A nanobody against L-rhamnose mutarotase

The nanobody covered a surface of L-rhamnose mutarotase made of helices and neighbouring loops, with a hydrophobic recess among them. All structures and binding effects came from computer predictions rather than measurements.

Target sequence: MQRVCFLLKVRRDRIAEYRERHAAVWPEMCEALSATGWHNYSLFLRDDGLLVGYLETEDFAAARSGMEATEVNARWQAEMGPLFESLDGDRPDEAMKPLTEVFHLA

Starting nanobody: EVQLVESGGGLVQPGRSLTLSCAASGSTFSTGLVGWYRQAPGKQRELVAAILSRNIVYADSVKGRFTISRDNAKNSIYLQMNSLRPEDTALYYCARSPSFIFGPFYWGQGTQVTVSS

Modelled complex:
Amino acid sequence: MQRVCFLLKVRRDRIAEYRERHAAVWPEMCEALSATGWHNYSLFLRDDGLLVGYLETEDFAAARSGMEATEVNARWQAEMGPLFESLDGDRPDEAMKPLTEVFHLA
Amino acid sequence: EVQLVESGGGLVQPGRSLTLSCAASGSTFSTGLVGWYRQAPGKQRELVAAILSRNIVYADSVKGRFTISRDNAKNSIYLQMNSLRPEDTALYYCARSPSFIFGPFYWGQGTQVTVSS
């Protein structure tokens, strides 16, 4: 089981919409996440738009590939993508780089 | 640096067709989400069509009339727009996200499509 943590940035002017959309995530989206191996998946939003994602999975590369293949994820990403902006210092192809885990207590 | 350059917009009569093109530099269209969005004056930018992996998504208002395609060899995507209507009038943007679940969109500067008699 891998623990994965990542950072994203929601545009300040889209935070309210982001919260509204995530108060009622489509059931089909939740089913796809579970079916593709995303467990204990939480998103935490700071009031300036910083978004911290955490999940547990057997294989994150496989979990990502599984979600990429689903039709529901294509619809979700097409709608949600415009709400995000770059974090400072991010390069275009580094947006999904997980943070390094430096401590864990079971 | 990712740059996206749209072309092919113009003024056309209702019922006619246009093809939009978008070429990318600094990134590839073969992975992640790529797509077309549009913005009419006074409205928010809305989805027209997108590709993620083997899935294609269309807005309900364009299904059956518009077709998105991708040519990985030319690092380009296209939007074939048939049976154009005045309500399709908008600034059309090419969009790219390398992250299929996360991350920002990269946008082109847009190409204007105006459908008018």

The first variant combined F100L and F105W in CDR3. F100 had rested against target R64, M67 and E68, and F105 against target G81 and P82. Against the parent sequence, the variant lost on predicted affinity. Leucine gave up M67 and tryptophan gave up P82, and either loss may have mattered.

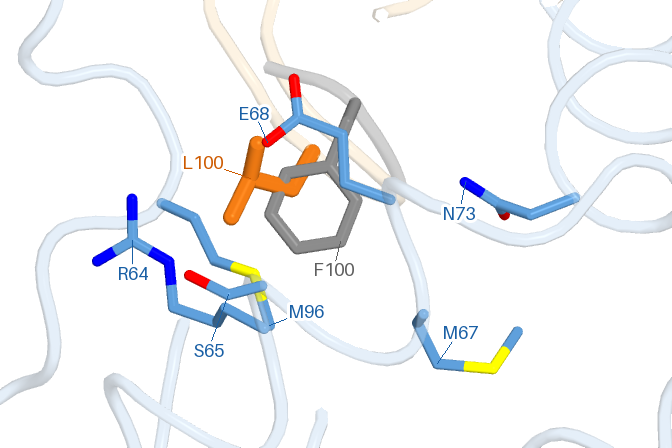
F100L beside target R64, M67 and E68, with the old side chain gray, the new one orange and target residues blue. Dashes in these pictures mark polar contacts in a single prediction; the text follows the consensus of the predictions, so the two can differ.

G103N replaced a CDR3 glycine that only grazed target L8, G81 and F84. For predicted binding, it was neither a gain nor a loss, and it was not kept. Asparagine hydrogen-bonded to the backbone of target E94 and M96, perhaps offsetting a lost bond between binder F100 and target Q77.

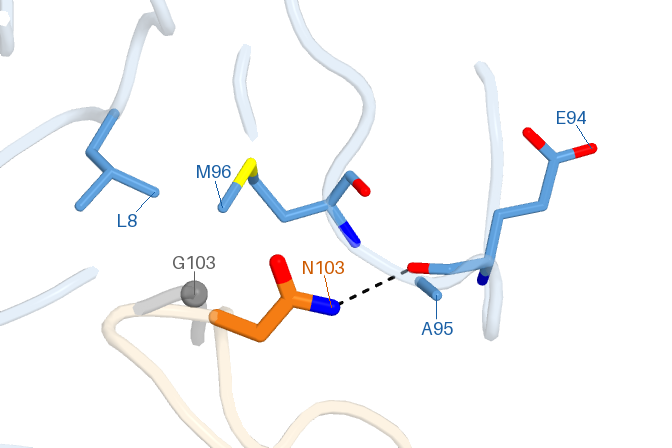
G103N beside target E94, A95 and M96.

S53Y enlarged a CDR2 serine lying against target E68. The modelled interaction was preserved, and serine stayed. Tyrosine also reached target A69, apparently to little benefit.

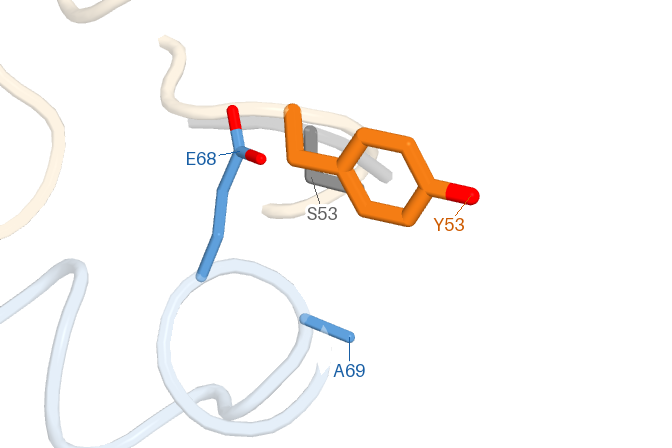
S53Y beside target E68 and A69.

S99G removed a CDR3 side chain that brushed target A95 and M96. According to the prediction, it made the binder better at holding the target, and it entered the parent sequence. Glycine itself hardly met the target, but binder F100 shifted onto target A95 and binder F102 reached target Y41. A more flexible backbone may have let the loop settle differently.

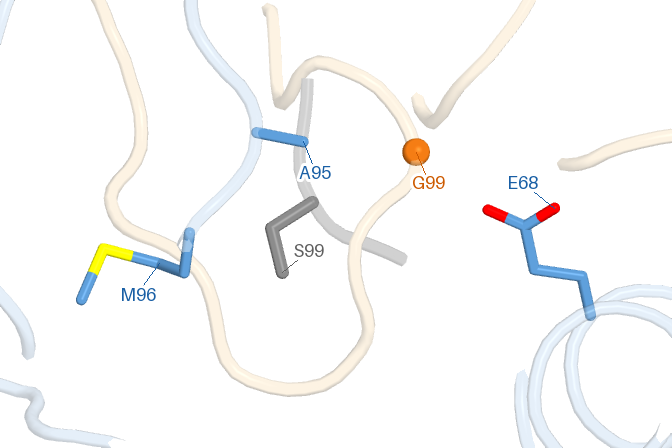
S99G beside target E68, A95 and M96.

P104Y replaced a CDR3 proline resting on target E85 and S86. Binding was predicted to get neither stronger nor weaker, so proline remained. Tyrosine added target F84 while binder F102 lost target W38, possibly an even trade.

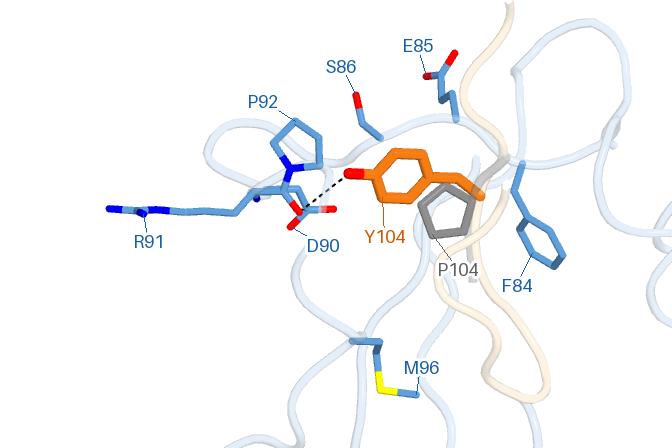
P104Y beside target F84, E85 and S86.

F105H altered the ring that lay on target G81 and P82. Predicted binding was unaffected, and phenylalanine stayed. Histidine kept both contacts, suggesting that a smaller, more polar ring could do the same job.

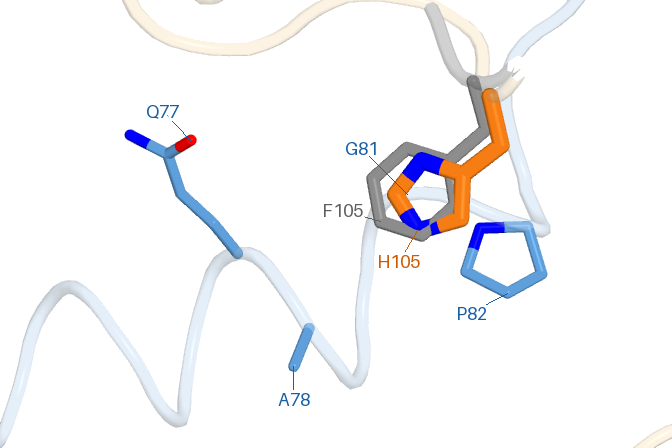
F105H beside target G81 and P82.

F102S removed a CDR3 ring from the recess lined by target L8, M29, W38, Y41 and F84. The variant tied with the parent sequence on predicted affinity and was set aside. Serine kept F84 and hydrogen-bonded to target Q77 through both backbone and side chain, which may have compensated for the lost packing.

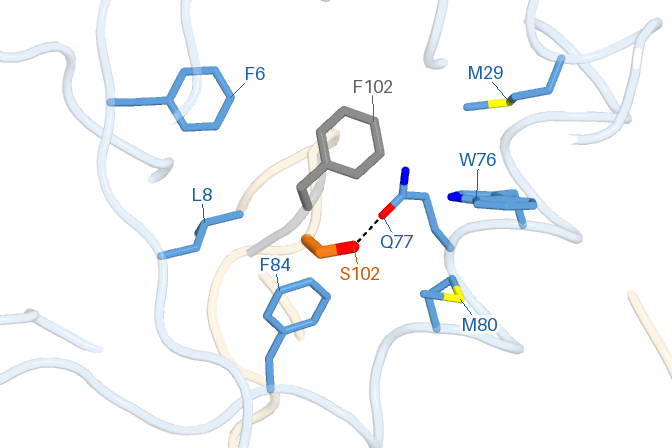
F102S beside target L8, M29, Q77 and F84.

L33M in CDR1 came with N55R in CDR2. Leucine had touched target Q77 and A78, while asparagine touched target E71 and bonded to the backbone of target A69. In computed binding, the pair was a large step backward. Those contacts survived, and arginine even added a salt bridge to E71, so the local contacts did not explain the result. Farther away, CDR3 lost packing against target W38 and E85.

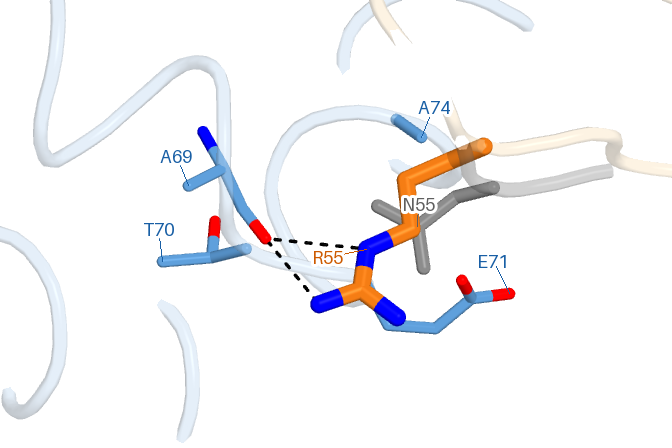
N55R beside target A69, T70, E71 and A74.

I101Y replaced a CDR3 isoleucine lodged against target W38, M67 and Q77. Once the change was made, the predicted interaction was as strong as before, and isoleucine stayed. Tyrosine met target F6, Y41 and M96 instead and hydrogen-bonded to Y41, apparently an equivalent way to occupy the recess.

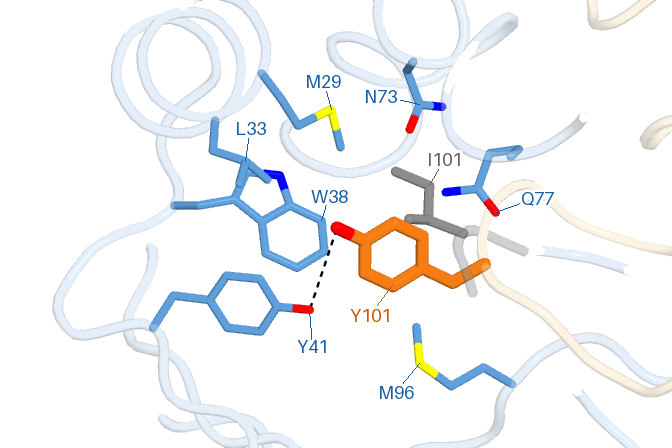
I101Y beside target W38, Y41, Q77 and M96.

F105Y added a hydroxyl to the ring on target G81 and P82. According to the prediction, the binder became worse at holding the target. Tyrosine bonded to the backbone of target Q77 but left P82, which histidine had retained. Accommodating the hydroxyl may have pulled the ring out of place.

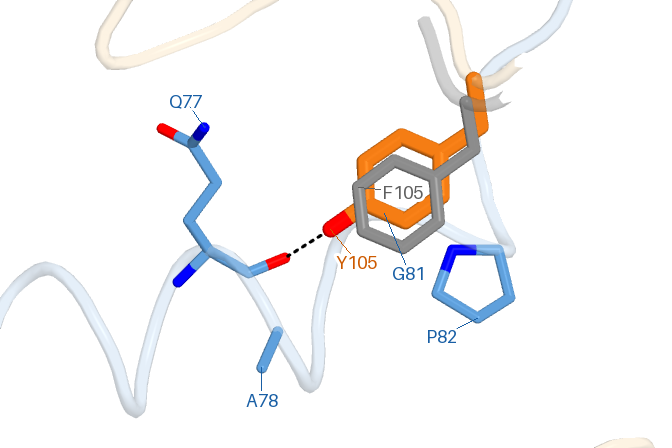
F105Y beside target Q77, G81 and P82.

A50F in CDR2 was paired with F100D. Alanine had scarcely reached target A78, and F100 now lay against target R64, A95 and M96. The predicted effect was weaker binding. Aspartate formed a salt bridge with R64 but sat near the like charge of target E68. The new F50 covered target A74 and A78, while binder L33 lost its hold on target Q77 and A78. Repulsion, crowding or both could have been responsible.

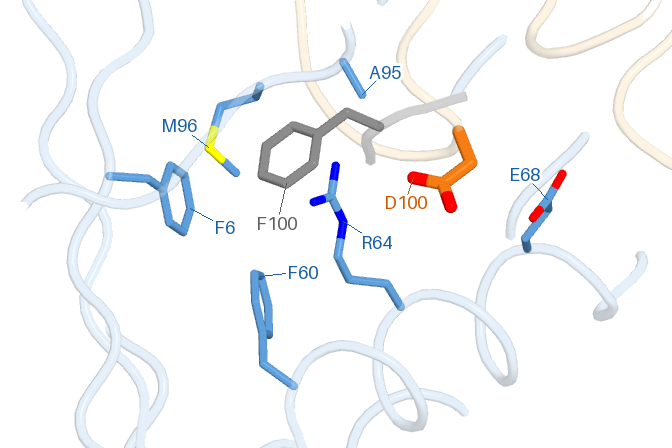
F100D beside target R64, E68, A95 and M96.

F100N put a neutral amide in place of the same ring on target R64, A95 and M96. Under this change, predicted binding was better, and it joined S99G in the parent sequence. Asparagine hydrogen-bonded to the backbone of target P92 and A95. A short polar side chain probably suited this loop because it could satisfy exposed peptide groups, which a phenyl ring cannot.

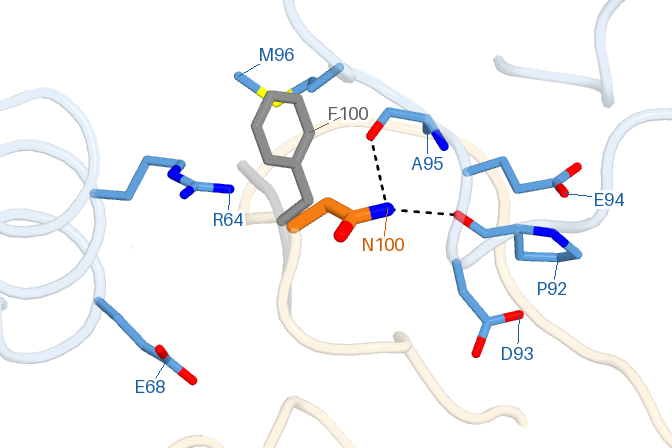
F100N beside target R64, P92, A95 and M96.

S53N was combined with P98G in CDR3. Serine by then only skimmed target E68, and proline leaned on target P92 and D93. The variant won on predicted affinity, and both changes were carried forward. Asparagine bonded to the backbone of E68, whereas glycine made almost no contact. The gain could have come from the new bond, from added loop freedom, or from both.

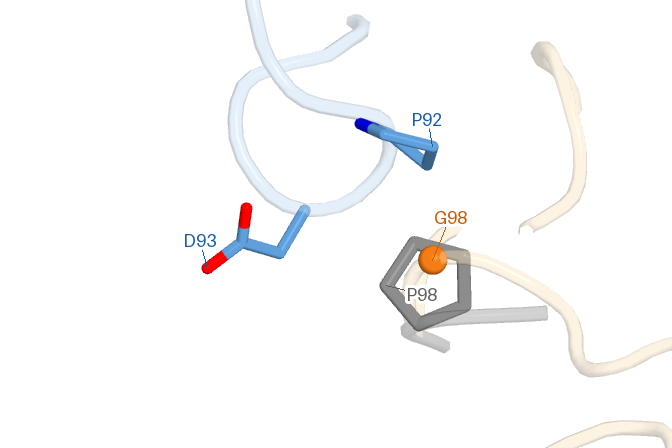
P98G beside target P92 and D93.

G98Y and N100W placed two large rings in CDR3. Glycine had hardly touched target P92 and D93, and asparagine had bonded to the backbone of target P92 and A95. In modelled binding, this was a large step backward. Tyrosine lay on P92 and tryptophan on target F60, R64 and M96, but the hydrogen bonds from binder N100 and N53 disappeared. The added packing seemingly could not replace them.

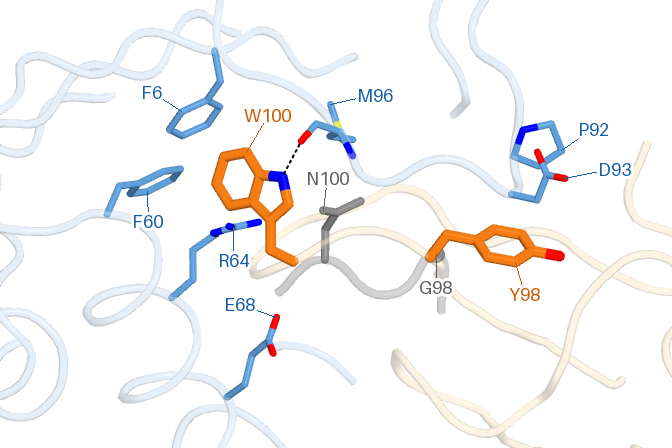
G98Y and N100W beside target F60, R64, P92 and M96.

N55D came with F105S. Asparagine had rested against target E71 and A74, and phenylalanine against target G81. With both changes made, the predicted interaction was severely undermined. Aspartate held no stable contact, perhaps repelled by E71, and serine merely grazed target P92. Their separate costs could not be told apart.

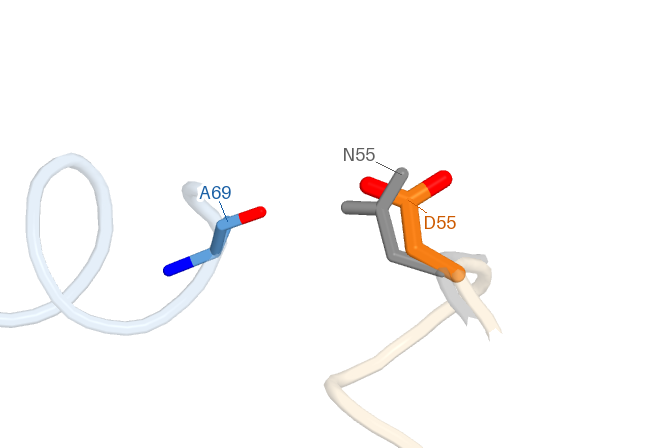
N55D near target A69, with the old binder laid onto the new pose.

N100F restored the original ring in place of the asparagine bonded to target P92 and A95. According to the prediction, the binder became far worse at holding the target. Phenylalanine touched target F6 and M96 but made neither hydrogen bond. As a single change, it supported the inference that those bonds mattered more than bulk here.

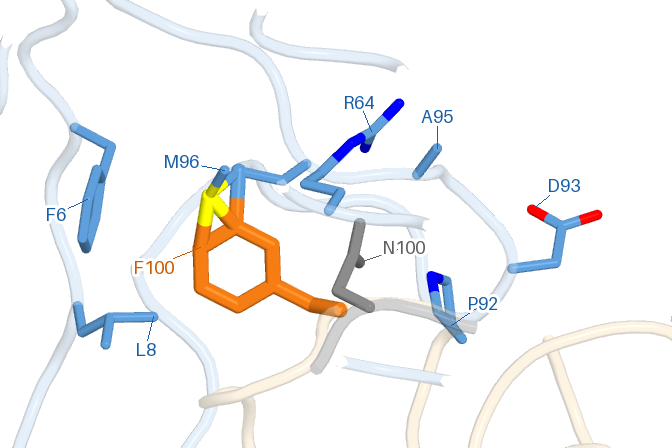
N100F beside target F6, P92, A95 and M96.

The best design overall carried S53N, P98G, S99G and F100N. It was predicted to bind far better than the starting nanobody, with a confidently modelled interface.

Final nanobody: EVQLVESGGGLVQPGRSLTLSCAASGSTFSTGLVGWYRQAPGKQRELVAAILNRNIVYADSVKGRFTISRDNAKNSIYLQMNSLRPEDTALYYCARSGGNIFGPFYWGQGTQVTVSS

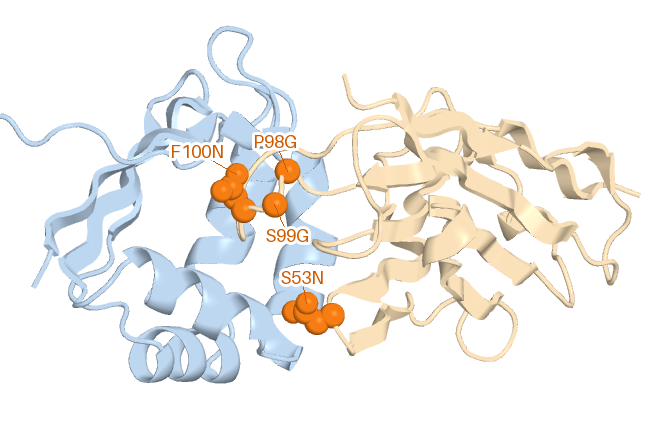
The final complex, with the target pale blue, the binder pale orange and the changed side chains as orange spheres.

Taken together, the predictions favored a binder that paired hydrogen bonds to the target backbone with hydrophobic packing. The clearest preference was for asparagine at binder position 100, facing target P92 and A95, with glycine beside it at 99. Glycine at 98 and asparagine at 53 were favored as a pair. Binder I101 and F102 occupied the recess around target W38, although tyrosine at 101 or serine at 102 did about as well. Binder L33, Y37, L47, L52, V57 and W107 covered the helical surface around target A74, A78 and P82, and position 105 did best with phenylalanine or histidine against target G81.

The predictions argued against phenylalanine at binder position 100 and tyrosine at 105. Less certainly, since the changes came in pairs, they also disfavored a charge at 55, large rings at 50 or 98, leucine, aspartate or tryptophan at 100, and tryptophan or serine at 105. Extra contacts, even salt bridges, did not by themselves ensure stronger predicted binding.